The target was a bacterial NAD(P)H-dependent FMN reductase.

Target sequence: MNILGLCGSLRAASFNTALLHAASRLMPAQTRLQIYTGLGDLPLFNPDLEPTAPGSVIRFRDAVAQADALLIASPEYAHGITGVMKNALDWLVSDERFAFKPVAVLNASPRAQHADAALREVLRTMSARLIEPASLTVPVLGSGLDAEGMVHSPEISQRLSEALRQLLDAVRA

Its site was a patch of helices and loops, with nonpolar side chains set among charged ones, and the binder was an 82-residue minibinder.

Starting sequence: MSILDILRKIRIILAMETLDVWAEIMEYKAKIEATKGDSPEAKKKRKEYEKEIKKLQKKKEKLKKELEAIILITIEVKKALQ

The predicted pose of the binder on its target:
Amino acid sequence: MNILGLCGSLRAASFNTALLHAASRLMPAQTRLQIYTGLGDLPLFNPDLEPTAPGSVIRFRDAVAQADALLIASPEYAHGITGVMKNALDWLVSDERFAFKPVAVLNASPRAQHADAALREVLRTMSARLIEPASLTVPVLGSGLDAEGMVHSPEISQRLSEALRQLLDAVRA
Amino acid sequence: MSILDILRKIRIILAMETLDVWAEIMEYKAKIEATKGDSPEAKKKRKEYEKEIKKLQKKKEKLKKELEAIILITIEVKKALQ
């Protein structure tokens, strides 16, 4: 099973990036989580570029289509979805292979409630299959934990592993 | 122009309209957050904005259903052409 991770932050030291790496380490042996690194390469959404979408868009759409599910790490701060994440989702909305794709949302901060709610609403609007039981807030902002620290925290790793199990069960159903 | 090209164009049109409606909903939600207090005037303004949001949510749901229908048709056409 192949899960594609999308991070709404381009920062190397993002807690959302660390969450996705922790999720990758906690996946069962027969499941691979790959974190997509090309979101910053997507041009600003422009429907006039259809049907000859740029190569970066084609590669992104193909990566999403090939994945059995998406795991999206929501923004850490501020209201609303990051420009990078919203732009990526805009490029997916016309791709029929994105429709009904299982998606879970992770959020590194309880302070990002507005951004988390907005992301979930956009995903529902764009006809993704949002897996609510697999979507959770992991309050790691300000903890100093990196991915290794999250994996070795019994509370965090247990909650994250349960969310991943819910996502994989939903893909299999 | 192929049938798949036509279906893609229709998906883009519906997707753009859906995103525009979503953006308009977000503008009204921001107006509600900016309208502070419990005065009768503030409560009335928030109620008017909520009424507009309800109209836009209905339009969004219709566009979403149309987009999903075009997606399902596209899938069936692709199967028939292979």
């Amino acid at each position: 099973m192949n899960i594609l991770g999308l991070c709404g932050s381009l920062r190397a030291a993002s807690f959302n990036t660390a969450l996705l790496h922790a999720a990758s380490r906690l996946m069962p042996a027969q499941t691979r989580l790959q974190i997509y690194t090309g979101l910053g390469d997507l041009p600003l959404f422009n429907p006039d570029l259809e049907p000859t979408a740029p190569g970066s868009v084609i590669r992104f759409r193909d990566a999403v289509a090939q994945a059995d599910a998406l795991l999206i790490a929501s923004p850490e701060y501020a209201h609303g979805i990051t420009g990078v994440m919203k732009n990526a989702l805009d490029w997916l909305v016309s791709d029929e292979r994105f429709a009904f794709k299982p998606v879970a949302v992770l959020n590194a901060s309880p302070r990002a409630q507005h951004a988390d709610a907005a992301l979930r609403e956009v995903l529902r609007t764009m006809s993704a299959r949002l897996i609510e039981p697999a979507s959770l807030t992991v309050p790691v902002l300000g903890s100093g934990l990196d991915a290794e620290g999250m994996v070795h925290s019994p509370e965090i790793s247990q909650r994250l592993s349960e969310a991943l199990r819910q996502l994989l069960d939903a893909v299999r159903a | 122009m192929s049938i798949l090209d036509i279906l893609r164009k229709i998906r883009i049109i519906l997707a753009m309209e859906t995103l525009d409606v979503w953006a308009e909903i977000m503008e009204y939600k921001a107006k509600i957050e900016a309208t502070k207090g419990d005065s009768p005037e503030a409560k009335k303004k928030r109620k008017e904005y909520e009424k507009e949001i309800k109209k836009l949510q209905k339009k969004k749901e219709k566009l979403k259903k149309e987009l999903e229908a075009i997606i399902l048709i596209t899938i069936e056409v692709k199967k028939a052409l292979q």

At the start, binder helix 1 lay against target P47, E50, V93 and V122, and helix 2 against target A99, F100, T125 and S127. Both helices formed salt bridges with target E96. All structures, and all verdicts on whether binding rose, fell or held, were computed rather than measured. Each design was made by mutating the parent, the best binder so far, and was compared with it.

## Design 1

R11->F replaced an arginine that salt-bridged target E96 and hydrogen-bonded to the S94 backbone. With it came I12->V, beside target E50; L19->F, at a residue grazing target V93; and I71->V, against target E96 and A99. The set was predicted to be neutral and was not kept. F11 lay across target S94 to E96 and A99, F19 reached target T125 and M126, and V12 and V71 shifted to target S94 and F100, respectively. New packing may have offset the lost polar bonds.

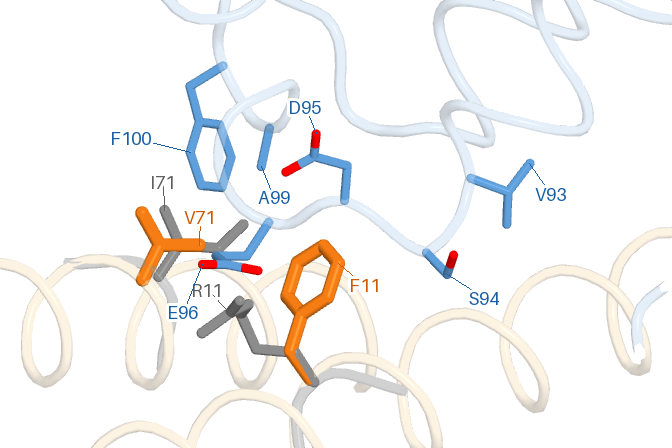
R11->F and I71->V near target S94, E96, A99 and F100, with the old binder laid onto the new pose, old side chains gray, new ones orange and target residues blue. The close-ups each come from a single predicted structure, whose polar contacts are dashed; the text goes by what most predictions agree on, which may be fewer bonds.

## Design 2

W22->F shrank a ring resting on target K86 and V122, while I71->F put a ring by target E96 and A99. The modelled interface improved, and this became the parent. F22 met target E121, V122 and T125, and F71 added target S94 and D95 to the isoleucine's contacts. A flat ring may cover that stretch better, though neither mutation was tested alone.

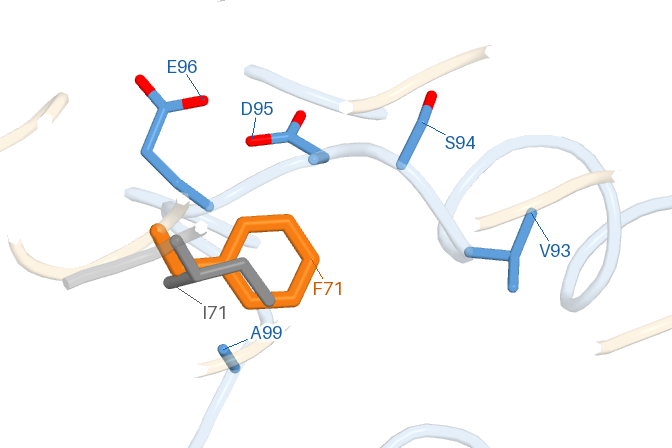
I71->F with target V93, S94, D95, E96 and A99.

## Design 3

K31->M and K60->M removed two lysines. K31 had no lasting contact, whereas K60 hydrogen-bonded to target T125. The pair was expected to hurt and was dropped. M60 still touched target T125, but methionine cannot donate the hydrogen bond, a plausible cost alongside the loss of positive charge near target E121.

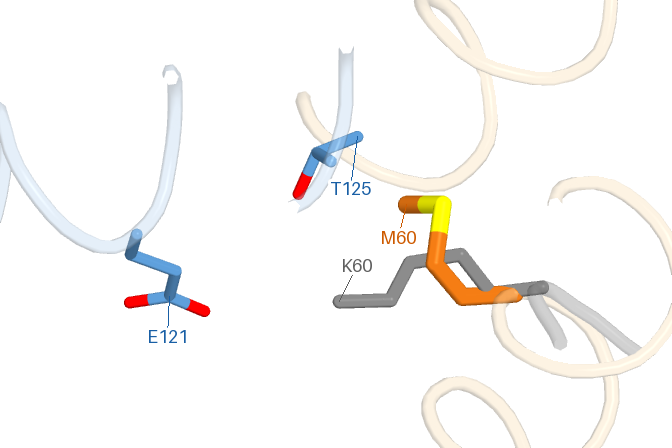
K60->M beside target E121 and T125.

## Design 4

M16->I altered a contact with target F45 and P47, and F71->V removed the ring spanning target S94 to E96 and A99. The design was predicted to bind worse, so the parent stayed. I16 retained only target P47, and V71 only target E96 and A99. These shorter, branched side chains probably lacked the reach to cover the same surface.

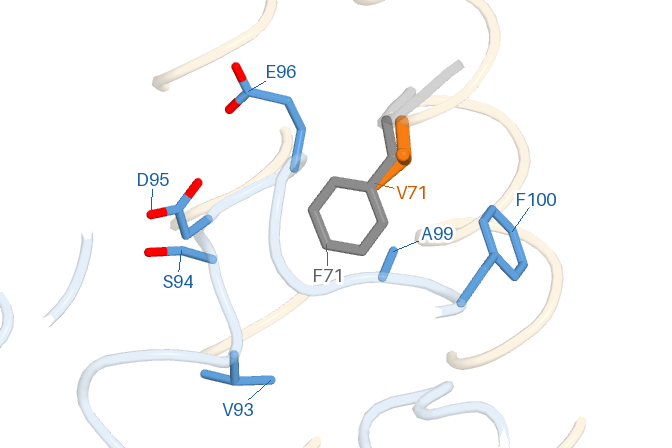
F71->V among target S94, D95, E96, A99 and F100.

## Design 5

K29->Y replaced a salt-bridge partner of target E121. K64->E reversed the charge of a lysine that hydrogen-bonded to the backbone of target R124 and leaned on S127. Together they were predicted to be strongly deleterious and were discarded. No reliable pose emerged, so contacts could not be read, but losing two positive charges and adding an acid likely suited the surroundings of target E121 poorly.

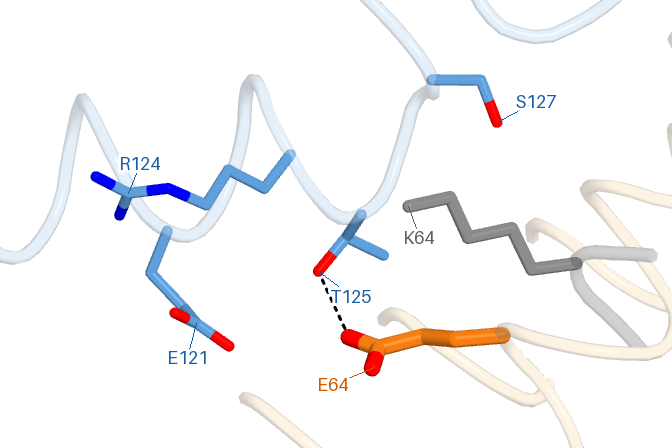
K64->E with target E121, R124, T125 and S127.

## Design 6

M16->Y enlarged the residue on target F45 and P47, and E68->Q neutralized one that touched target F100 and hydrogen-bonded to S127. The modelled interface deteriorated, and neither mutation was taken up. Q68 preserved the glutamate's contacts, while Y16 added target V93 and a hydrogen bond to target E50. Those contacts did not explain the result.

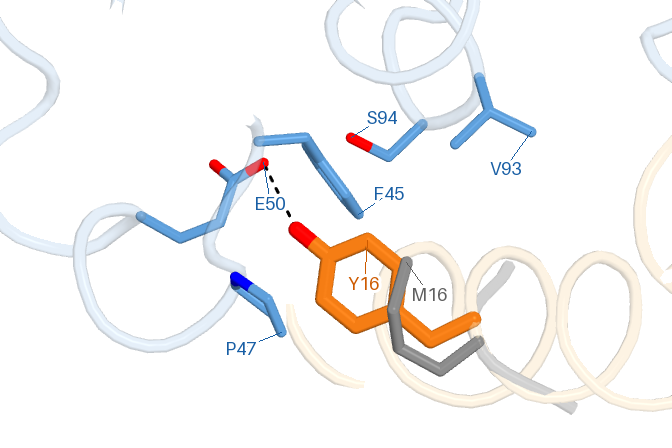
M16->Y near target F45, P47, E50 and V93.

## Design 7

F71->D alone exchanged the ring on target S94, D95, E96 and A99 for a small acid. It was predicted to weaken binding greatly and was rejected. The binder could not be placed with confidence. Aspartate probably both gave up the ring's packing and was repelled by target D95 and E96.

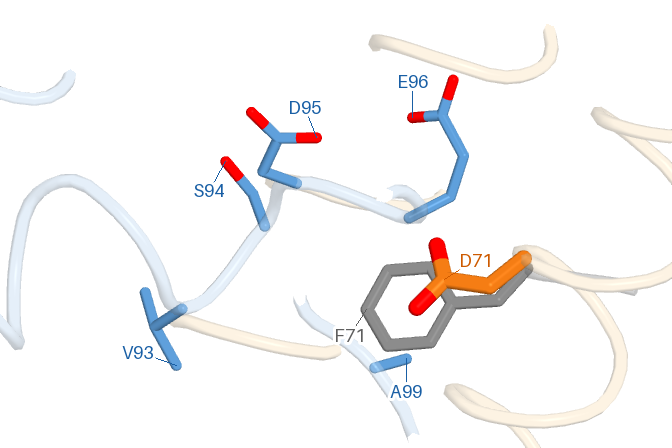
F71->D laid onto the parent's pose, with target S94, D95, E96 and A99.

## Design 8

Q57->K added a positive charge at a helix 2 position that only brushed target E121. Predicted binding was essentially unchanged, and the parent stood. K57 found no steady partner, suggesting that a nearby opposite charge is not enough to secure a salt bridge.

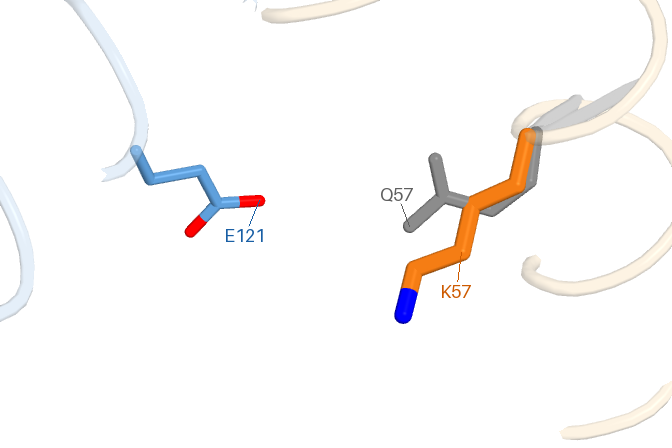
Q57->K and target E121.

## Design 9

R11->I and K29->L replaced the salt-bridge partners of target E96 and E121. L67->M changed a marginal contact with target V93, and F71->R replaced the ring over target E96 and A99. This design was predicted to bind far worse and was set aside. It gave no trustworthy pose. Losing two salt bridges and a ring at once was a likely cause, but their shares could not be separated.

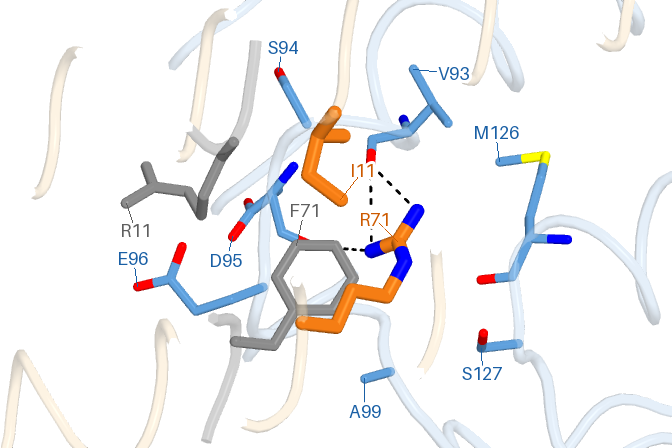
F71->R and R11->I with target V93, S94, D95, E96 and A99.

## Design 10

L19->M exchanged a branched side chain on target V93 for a longer, unbranched one. This single mutation was predicted to be beneficial and was carried forward. M19 still rested on target V93, so no new contact explained the gain. Its flexibility may have allowed a closer fit.

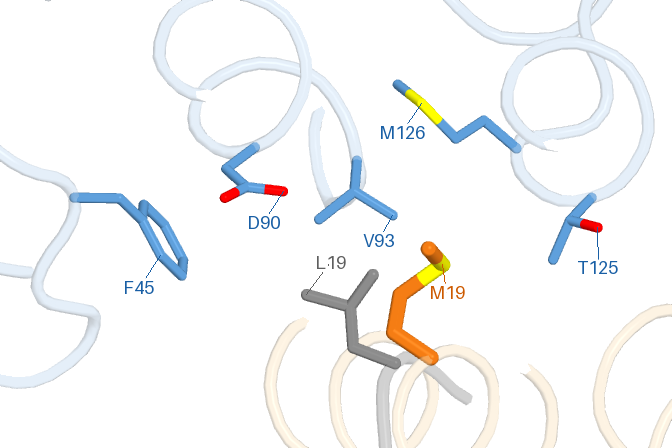
L19->M amid target F45, D90, V93, T125 and M126.

## Design 11

F71->R and L72->E put charges at two nonpolar positions, the first covering target S94 to E96 and A99, the second touching target F100. The mutations were predicted to weaken binding and were not retained. R71 hydrogen-bonded to the backbones of target V93 and M126 but left S94 and D95, and E72 scarcely reached target F100. The new polar bonds apparently did not repay the lost packing.

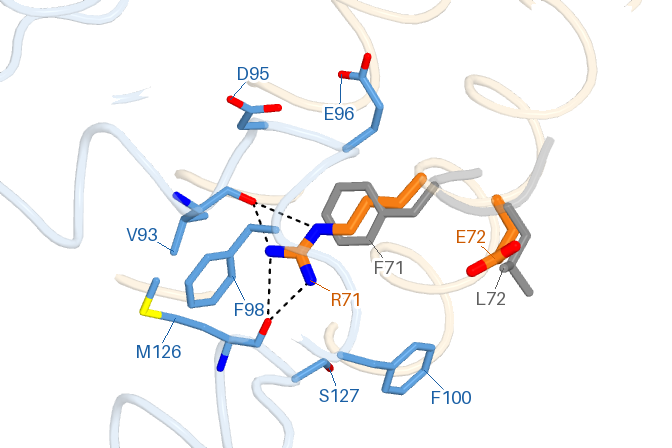
F71->R and L72->E near target V93, E96, F100 and M126.

## Design 12

I12->V trimmed the residue against target E50, and E68->Q removed the charge beside target F100 and S127. The combination was expected to help and became the parent. Both residues kept their partners, leaving the reason unclear. Since Q68 also appeared in design 6, the tyrosine was the likelier liability there.

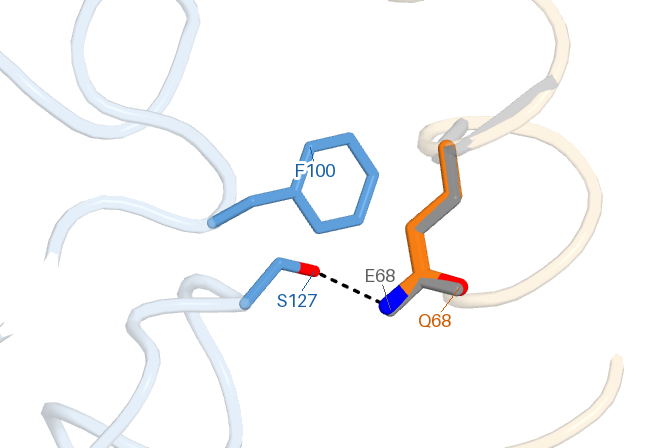
E68->Q beside target F100 and S127.

## Design 13

T18->V, A23->D, K29->R and I75->F came together. T18 had grazed target T125, A23 had no steady partner, K29 salt-bridged target E121, and I75 touched target E96. The design was predicted to bind better, and all four were kept. V18 settled on target T125, D23 formed a salt bridge with target K86, R29 maintained the bridge to target E121, and F75 extended to target F100. Binder M19 also gained target V122 and M126. Both packing and charge pairing may have contributed.

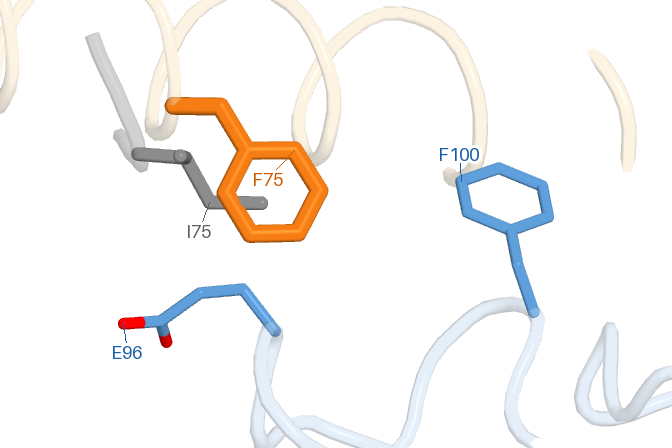
I75->F with target E96 and F100.

## Design 14

A15->R placed a long, charged side chain where a methyl group had sat against target V93 and S94. The modelled interface deteriorated sharply, and the alanine stayed. No dependable pose was found. Helix 1 probably approached the target too closely here to accommodate arginine.

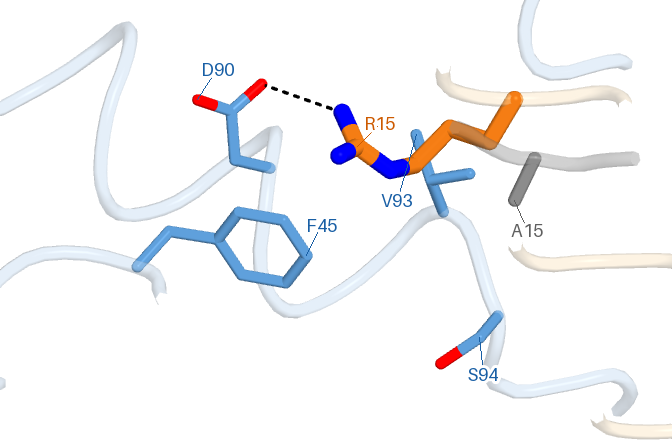
A15->R among target F45, D90, V93 and S94.

## Design 15

A15->G removed that same methyl, while K60->E reversed a charge that paired with target E121 and hydrogen-bonded to T125. The effect was predicted to be neutral, leaving the parent in place. G15 hardly met target V93. E60 kept the hydrogen bond but sat near the like charge of target E121. New contacts from binder M19 to target K86 and L89 may have compensated.

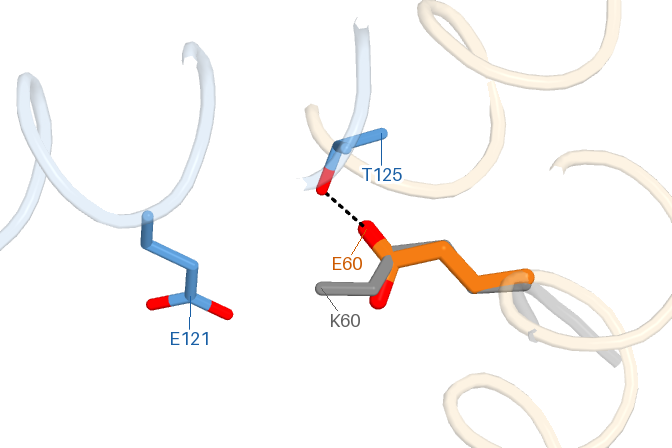
K60->E next to target E121 and T125.

## Design 16

M16->T shortened the residue on target P47, and L72->F enlarged the one on target F100. They were expected neither to help nor to hurt and were not adopted. T16 only skimmed target F45 and P47, F72 had no stable contact, and binder F75 lost target F100. Why this thinner packing was tolerated was not evident.

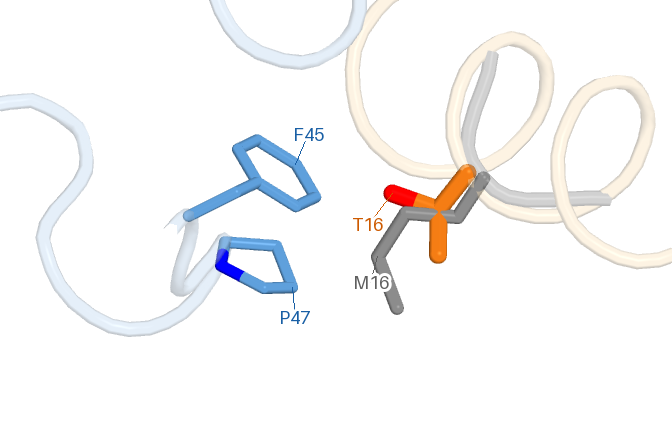
M16->T with target F45 and P47.

## Design 17

M16->T and K60->E were combined, changing the contact with target P47 and the bonds to target E121 and T125. This pairing was predicted to be deleterious and was dropped. T16 again made only glancing contact, E60 faced target E121, and binder Q57 and K64 lost contacts with target E121 and T125, respectively. Each mutation had been tolerated in other company, so small costs may have added up.

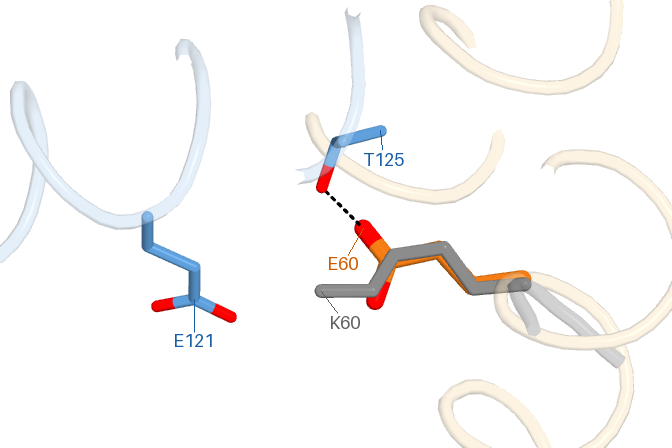
K60->E with target E121 and T125.

## Design 18

A30->G and E33->D changed two helix 1 residues with no persistent target contact. Predicted binding stayed about level, and the parent was retained. Neither new residue engaged the target, consistent with positions outside the interface.

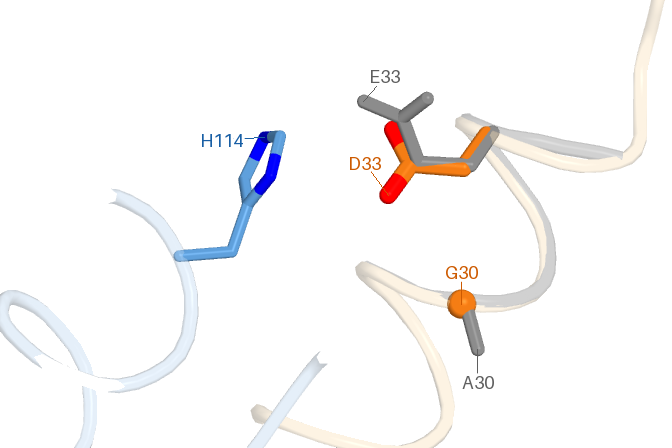
E33->D and A30->G with target H114.

## The best design and what the predictions favored

Design 13 was the best overall, with a confidently modelled interface, and was predicted to bind far better than the start. It carried I12->V, T18->V, L19->M, W22->F, A23->D, K29->R, E68->Q, I71->F and I75->F.

Final sequence: MSILDILRKIRVILAMEVMDVFDEIMEYRAKIEATKGDSPEAKKKRKEYEKEIKKLQKKKEKLKKELQAIFLITFEVKKALQ

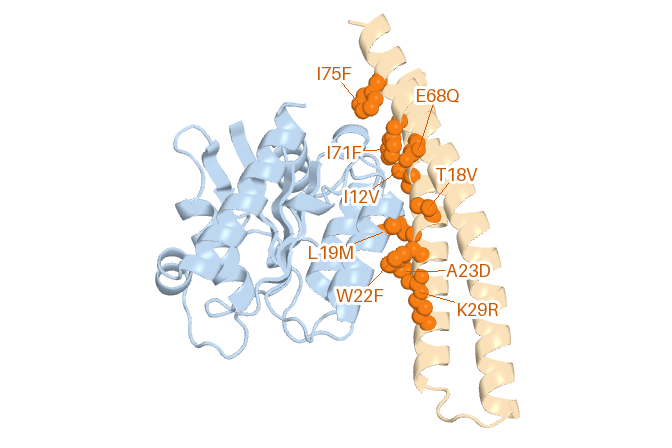
The final complex, with the target pale blue, the binder pale orange and side chains that differ from the start as orange spheres.

The predictions favored a nonpolar centre on helix 1: a small residue at 15 against target V93 and S94, methionine at 19 across target V93, V122 and M126, and phenylalanine at 22 by target K86 and V122. No design replacing M16, on target P47, did better. On helix 2 they favored phenylalanine at 71 over target E96 and A99, with Q68, L72 and F75 around target F100.

Around this centre, the favored charges complemented the target's: binder R11 and K78 for target E96, binder R29 and K60 for target E121, and binder D23 for target K86, with binder K64 bonded to the target R124 backbone. Of the retained mutations, only L19->M was tested alone, so the rest were supported as combinations.

The clearest things to avoid were a bulky, charged residue at binder position 15 and an acid at 71. Designs that stripped several interface lysines or arginines at once were also predicted to bind much worse.